Student: What is the target, and where does the binder sit?

Tutor: It is a polysaccharide pyruvyl transferase family protein from Roseibacterium persicicum, possibly just one domain. A nanobody is modelled against a site made mostly of loops, with some strand and helix.

Student: Here is the target: MTPQVRRFGPEVRFSAVRGPLTRGMVEGMPALPMGDPGILVSEIWPAASAEKAYSVGLVPHQSQVGDPLWKALNEATPASILIDLTNPDINRTFDLFSKCEMIVSTSLHGLIFADAYGIPNVWAAYRDIHPAEAFKFYDYFSSIRRRQFRRLEILHCNRNLTAISPELIDTSHFARVGEYKNRIAAAFPSHLKA

And the starting nanobody: QVQLVESGGGLVQAGDSLTLSCAASGRTSSIYALGWFRQHPGKEREFVASIKVIGGYKYYADSVKGRFTISRDDVKNMVYLQMNSLKPEDTAVYYCAAEKTIFGRRLTGDADYWGQGTQVTVSS

Predicted starting complex, target first:
Amino acid sequence: MTPQVRRFGPEVRFSAVRGPLTRGMVEGMPALPMGDPGILVSEIWPAASAEKAYSVGLVPHQSQVGDPLWKALNEATPASILIDLTNPDINRTFDLFSKCEMIVSTSLHGLIFADAYGIPNVWAAYRDIHPAEAFKFYDYFSSIRRRQFRRLEILHCNRNLTAISPELIDTSHFARVGEYKNRIAAAFPSHLKA
Amino acid sequence: QVQLVESGGGLVQAGDSLTLSCAASGRTSSIYALGWFRQHPGKEREFVASIKVIGGYKYYADSVKGRFTISRDDVKNMVYLQMNSLKPEDTAVYYCAAEKTIFGRRLTGDADYWGQGTQVTVSS
């Protein structure tokens, strides 16, 4: 990691990494051409252990938290855990991410956080709430040069995630995550980096 | 179909090292976990080690942790088990196994594909 990233960590508050995470990231840091600051969570909250405890973290979009579909998916999916990004306990949330072997997320920040920790992940859709929601995913994917743009339609496989197609899982962009983090860290004002 | 062929078994002395290999052929793109089980005479097969294709996560039975290492060569479709500090109690037929299930942690005894096995004998 670069020295700029270490200087950034303790003095910076990512309001998006506290609940409500999605709102803070979107509203507190206007969209910049260089990408999403959520990728820096791994620098601020480094993984405490490399030891995995869950096969998959299931990350619903904030509008879907409490939908019984997610409980049903959790119960039907071996060694899975539901991760609620609206939970104000940020340290616990990112600890859970780091303990997952894979992330399945209908939340954009679920994918960004998984990429930040180098965790294979699947973009999923439950239902389209807003046409602009898909654009945010494509915008992020382009910024990090992620090649896999297809998504898992959860309602088509709502009881059995074990049959996910391998092409939905692409980690080729992981080689570029470090460069992306450095670019984002350099874009913050220097008083935030100190 | 997927075929699994083990090699590298044999007779060794206690304290020696041995490397087992498993060659996977056929529709290997449908495989998400590979690993090793072993069967002692008169006993059921027991888990030894496994590796996930996605993420490369590795699992070991407590009896082999620190002595055995599993690895995979994706280009060659090979899975290896490096066995160090071998003990007479490691004597068994070692089976390569593979699963089509993408989730779950370590391989289970109900794996989708199995090899024929290779004998490892460790003399004291």
């Amino acid at each position: 990691m670069t020295p700029q990233v270490r200087r950034f960590g303790p003095e910076v508050r990512f309001s998006a990494v506290r609940g409500p995470l999605t709102r803070g990231m979107v509203e507190g840091m206007p969209a910049l051409p260089m990408g999403d600051p959520g990728i820096l969570v791994s620098e601020i909250w480094p993984a405490a252990s490399a030891e995995k405890a869950y096969s998959v973290g299931l990350v619903p979009h904030q509008s879907q938290v409490g939908d019984p579909l997610w409980k049903a998916l959790n119960e039907a999916t071996p060694a899975s855990i539901l991760i609620d990004l609206t939970n104000p306990d940020i340290n616990r949330t990112f600890d859970l991410f780091s303990k997952c072997e894979m992330i399945v997320s209908t939340s954009l920040h679920g994918l960004i956080f998984a990429d930040a920790y180098g965790i294979p992940n699947v973009w999923a859709a439950y239902r389209d709430i807003h046409p602009a929601e898909a654009f945010k995913f494509y915008d992020y994917f382009s910024s990090i040069r992620r090649r896999q743009f297809r998504r898992l339609e959860i309602l088509h496989c709502n009881r059995n995630l074990t049959a996910i197609s391998p092409e939905l899982i692409d980690t080729s962009h992981f080689a570029r995550v470090g460069e992306y983090k450095n670019r984002i860290a350099a874009a913050f004002p220097s008083h935030l980096k100190a | 179909q997927v075929q699994l062929v083990e090699s590298g078994g044999g007779l060794v002395q206690a304290g020696d090292s041995l490397t087992l290999s498993c060659a996977a052929s056929g529709r290997t793109s449908s495989i998400y976990a590979l690993g090793w089980f072993r069967q002692h005479p008169g006993k059921e097969r027991e888990f030894v080690a496994s590796i996930k294709v996605i993420g490369g996560y590795k699992y070991y039975a407590d009896s082999v942790k620190g002595r055995f290492t599993i690895s995979r060569d994706d280009v060659k479709n090979m899975v290896y088990l490096q066995m160090n500090s071998l003990k007479p109690e490691d004597t068994a037929v070692y089976y390569c196994a593979a699963e089509k299930t993408i989730f779950g942690r370590r391989l289970t005894g109900d794996a989708d594909y199995w090899g024929q096995g290779t004998q490892v004998t460790v003399s004291s």

How do they meet?

Tutor: Numbering runs sequentially along each chain, without an antibody scheme. The binder's K52, Y59 and R105 make polar contacts with target E101, while its I54, I102 and F103 lie against a largely hydrophobic patch around target M102. All structures and binding effects here are inferred by computation, not observed. Each round mutates the incumbent, the best design so far.

Student: Binder Y57 packs on target K52 and E101 and hydrogen-bonds to the E101 backbone. Binder T101 rests on target T162, and binder G104 grazes target S55 and E101. If we introduce Y57→L + T101→S + G104→Y, should we expect improvement?

Tutor: No, expect a steep decline, with no reliable pose. Leucine cannot make that side-chain hydrogen bond, and tyrosine may crowd the glycine's spot, but the effects cannot be separated.

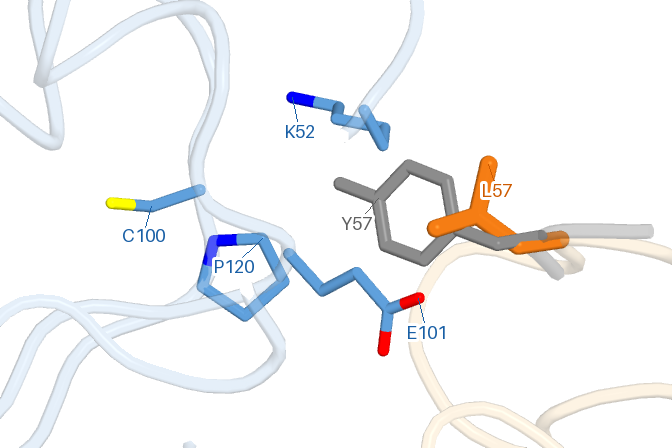
Y57→L beside target K52 and E101, with the old side chain gray, the new one orange and target residues blue. These views use one predicted model apiece and draw its polar contacts as dashes; the text goes by what most predictions agree on, which may be fewer bonds.

Student: Binder I102 packs against target M102, T162 and I164. What happens with Y57→R + I102→V + G104→D?

Tutor: Predicted binding gets much weaker, and the placement becomes uncertain. Valine offers less hydrophobic surface, and the new charges may be awkward near target K52 and E101. Any of these could contribute.

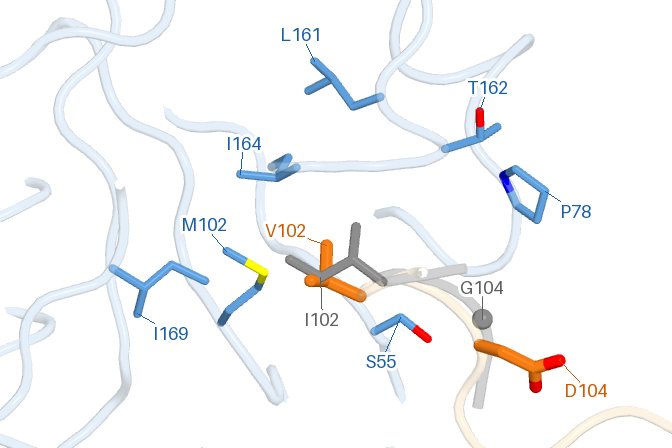
I102→V and G104→D with target S55, M102, T162 and I164.

Student: Binder Y32 lies on target P166, and binder Y59 hydrogen-bonds to target E101. How should Y32→L + Y59→R + G104→Y rank?

Tutor: Far below the incumbent in predicted binding, with no trustworthy pose. Every variant so far replaces binder G104, whose small size and flexible backbone may matter, but none changes it alone.

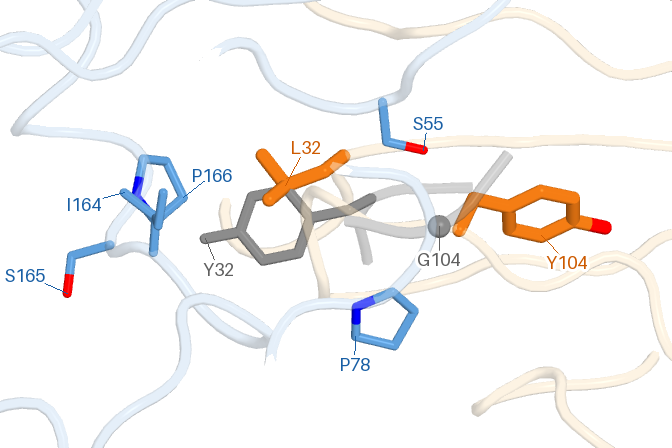
G104→Y and Y32→L with target S55, P78 and P166.

Student: Is Y32→V alone, at that contact with target P166, likely to gain or lose affinity?

Tutor: Likely neither; affinity probably holds. Valine still packs on the proline, though binder I102 loses contact with target T162. A small hydrophobic group apparently serves as well as the tyrosine.

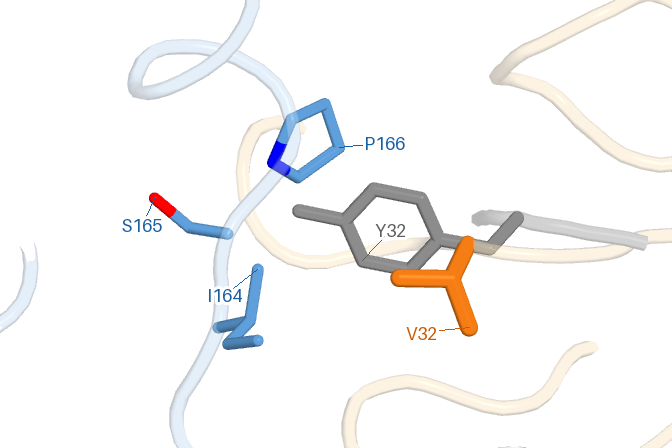
Y32→V near target I164, S165 and P166.

Student: Assume Y57→K + I102→Q, changing the binder residues that lie against target K52 and M102, respectively. Is binding predicted to drop?

Tutor: Yes, sharply, and no convincing pose emerges. Lysine may repel target K52, while glutamine brings a polar group to a greasy patch. Binder G104 is intact, so losing it cannot explain every decline.

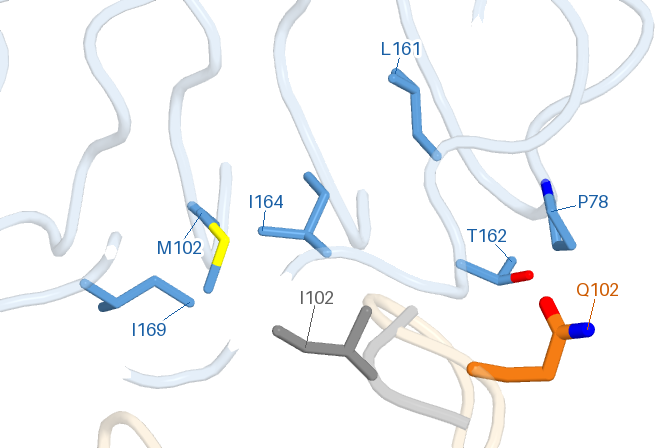
I102→Q, laid onto the earlier design's pose, with target M102, T162 and I164.

Student: Binder Y57 and Y59 both hydrogen-bond to target E101, which binder G104 skims. Should we expect Y57→E + Y59→F + G104→A to help?

Tutor: No, expect a large decline and no dependable pose. Phenylalanine lacks the bonding hydroxyl, and glutamate brings negative charge toward target E101. Both are plausible costs, though neither is isolated.

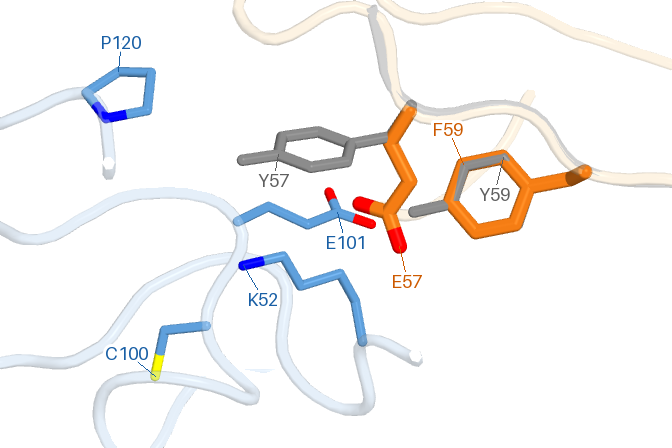
Y57→E and Y59→F, laid onto the earlier design's pose, with target K52 and E101.

Student: Binder F103 packs on target V56, T77, M102, L161, T162 and I164. What happens with F103→L?

Tutor: Predicted binding is roughly unchanged. Leucine keeps target T77, L161 and T162 and adds P78, while binder Y32 reaches target I169. For all its contacts, the ring seems dispensable. We keep the starting design.

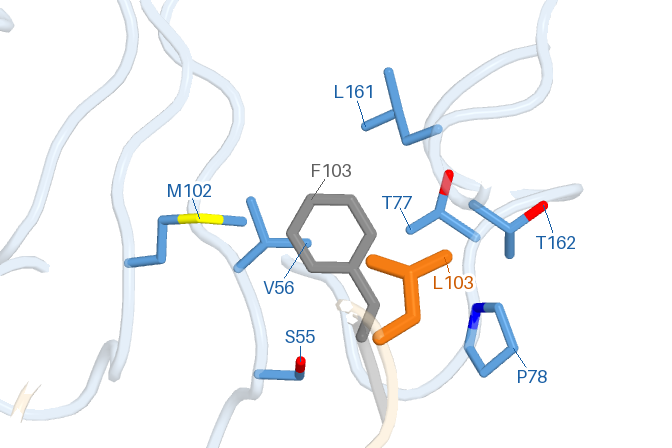
F103→L among target T77, P78, L161 and T162.

Student: Binder Y32 packs only on target P166. How should Y32→W rank?

Tutor: Above the incumbent in predicted binding, so it is carried forward. Tryptophan spreads over target M102, I164, S165, P166 and I169 and hydrogen-bonds to the I164 backbone. Its broad ring probably covers surface that tyrosine and valine leave unused. Binder S29 also gains a hydrogen bond to target E167, while binder F103 withdraws from target V56, M102 and L161.

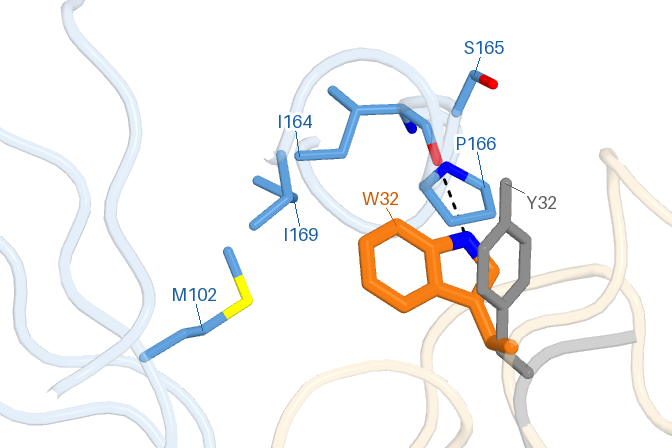
Y32→W with target M102, I164, S165, P166 and I169.

Student: Binder I31 brushes target P166, binder Y57 still contacts target K52 and E101, and binder G104 now skims target S55, P78 and A79. Is I31→F + Y57→L + G104→P likely to gain or lose affinity?

Tutor: Likely neither, so the incumbent stays. Leucine keeps the packing without the hydrogen bond, while phenylalanine and proline make only glancing contact. With W32 present, the binder apparently needs neither Y57 nor G104, which cautions against blaming either replacement alone for the earlier declines.

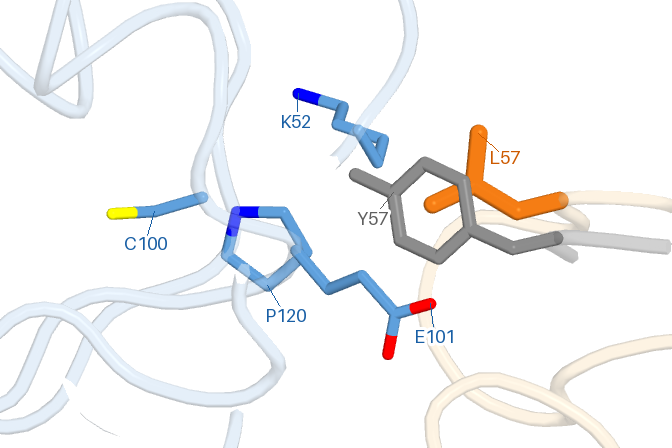
Y57→L next to target K52 and E101.

Student: Binder I54 packs on target P120, P166 and I169, while binder I102 now only grazes target L161, T162 and I164. With I54→P + I102→S, is binding predicted to drop?

Tutor: Yes, it is predicted to drop. Proline keeps target P120 and I169 but loses P166, and serine makes no stable contact. Binder F103 moves back onto the patch, but binder Y57 loses its hydrogen bond. Shrinking both hydrophobic side chains probably loosens the fit.

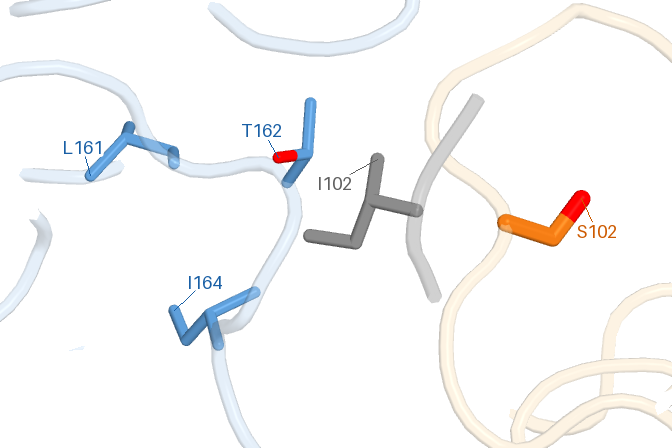
I102→S near target L161, T162 and I164.

Student: If we introduce just I54→L, against target P120, P166 and I169, should we expect improvement?

Tutor: No, expect a severe decline, with no credible pose. Leucine matches isoleucine in size but branches farther from the backbone, so shape may be critical here. The contacts cannot confirm that.

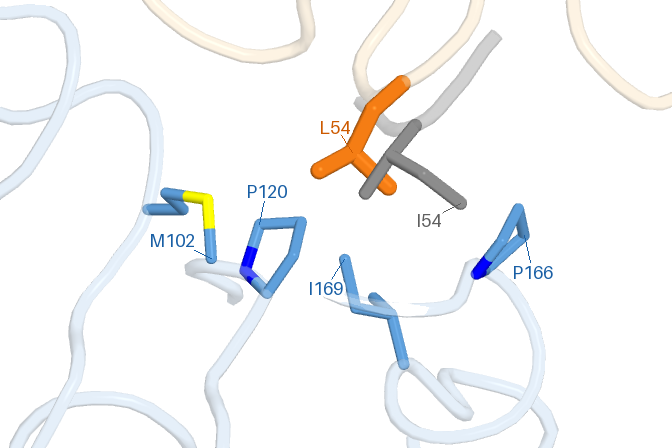
I54→L among target M102, P120, P166 and I169.

Student: Binder I102 sits loosely by target L161, T162 and I164, and binder F103 now just brushes target S55. What happens with I102→L + F103→T?

Tutor: Predicted binding improves, and both mutations are kept. Leucine packs on target V56, M102, L161, T162 and I164 and forms a backbone-to-backbone hydrogen bond with T162. Threonine also rests on target T162. Leucine seems to fill space the phenylalanine has vacated, although the credit belongs to the pair.

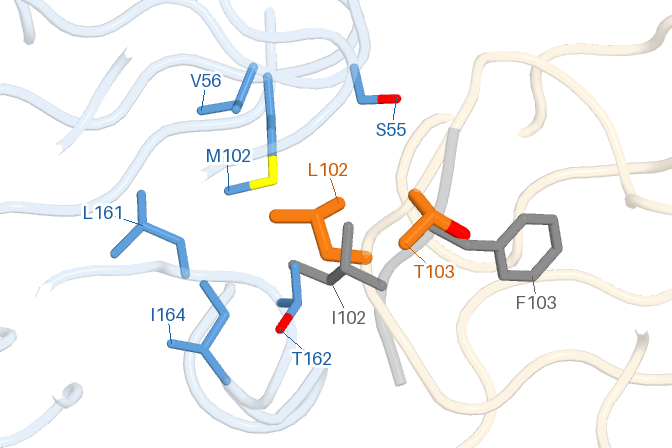
I102→L and F103→T with target V56, M102, L161, T162 and I164.

Student: Binder K58, K100 and A111 make no lasting target contact. How should K58→T + K100→T + A111→Y rank?

Tutor: Higher in predicted binding, making it the new incumbent. The new side chains also stay off the target. However, binder L107 now packs on target A53, Y54 and E101, while binder L102 loses target T162 and binder R105 loses its hydrogen bond to target K52. The mutations may reshape CDR3, but direct contacts don't explain the gain.

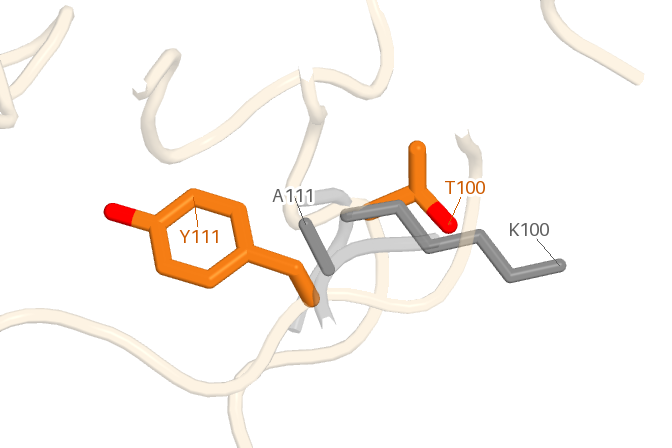
K100→T and A111→Y, with no target residue close enough to draw.

Student: Binder W32 covers target M102, I164, S165, P166 and I169. Is W32→D likely to gain or lose affinity?

Tutor: Likely to lose a great deal, and the pose becomes unreliable. Aspartate puts a small charged group on a mostly nonpolar surface. Since valine is tolerated in the starting design, the charge may matter as well as the lost bulk.

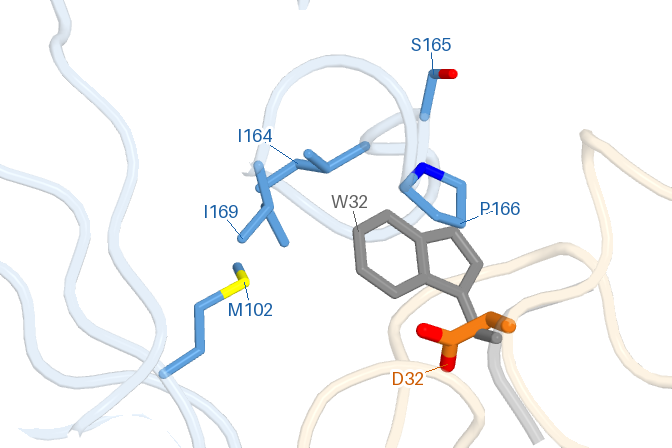
W32→D with target M102, I164, P166 and I169.

Student: Binder S29 hydrogen-bonds to target E167, binder G55 grazes target P120, and binder R106 skims target S55 and A79. Assume S29→Y + G55→F + R106→I. Is binding predicted to drop?

Tutor: Yes, steeply. Phenylalanine packs on target E101, M102, P120 and I169, and isoleucine on target Y54, S55 and E101. But tyrosine gives up the hydrogen bond, binder I54 loses target P120, and binder L107 loses target A53 and Y54. The new contacts may simply displace better ones.

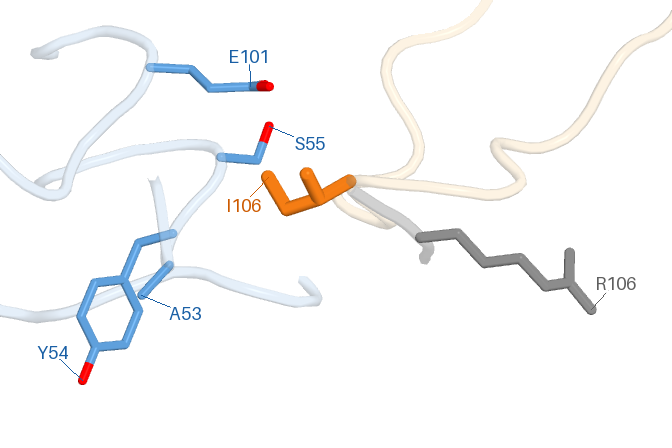
R106→I, with the old binder laid onto the new pose, near target Y54, S55 and E101.

Student: Which design is best overall?

Tutor: The one carrying Y32→W + K58→T + K100→T + I102→L + F103→T + A111→Y. It has a confidently modelled interface and is predicted to bind far better than the start.

Its sequence is: QVQLVESGGGLVQAGDSLTLSCAASGRTSSIWALGWFRQHPGKEREFVASIKVIGGYTYYADSVKGRFTISRDDVKNMVYLQMNSLKPEDTAVYYCAAETTLTGRRLTGDYDYWGQGTQVTVSS

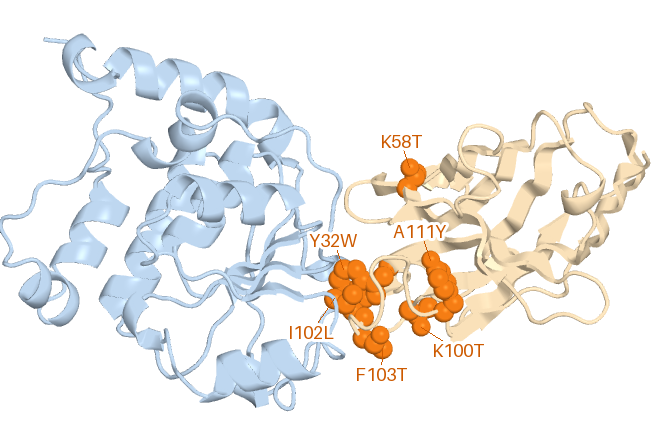
The whole final complex, with the target pale blue, the binder pale orange and side chains that differ from the start as orange spheres.

Student: So what does this target want from a binder?

Tutor: The predictions favor well-fitted hydrophobic cover of target M102, P120, L161, I164, P166 and I169. On the binder, that means tryptophan at 32, isoleucine at 54, and leucine at 102 paired with threonine at 103. Around that core, the favored design keeps binder K52 in a salt bridge and Y59 in a hydrogen bond with target E101, binder S29 bonded to target E167, and binder L107 on target A53 and Y54. Binder position 57 packs on target K52 and E101, apparently with either tyrosine or leucine.

The predictions argue against aspartate at binder position 32 and even a conservative swap at 54. Charges at 57, polar side chains at 102 and added bulk at 29 and 55 also look risky, though that evidence comes only from combined mutations.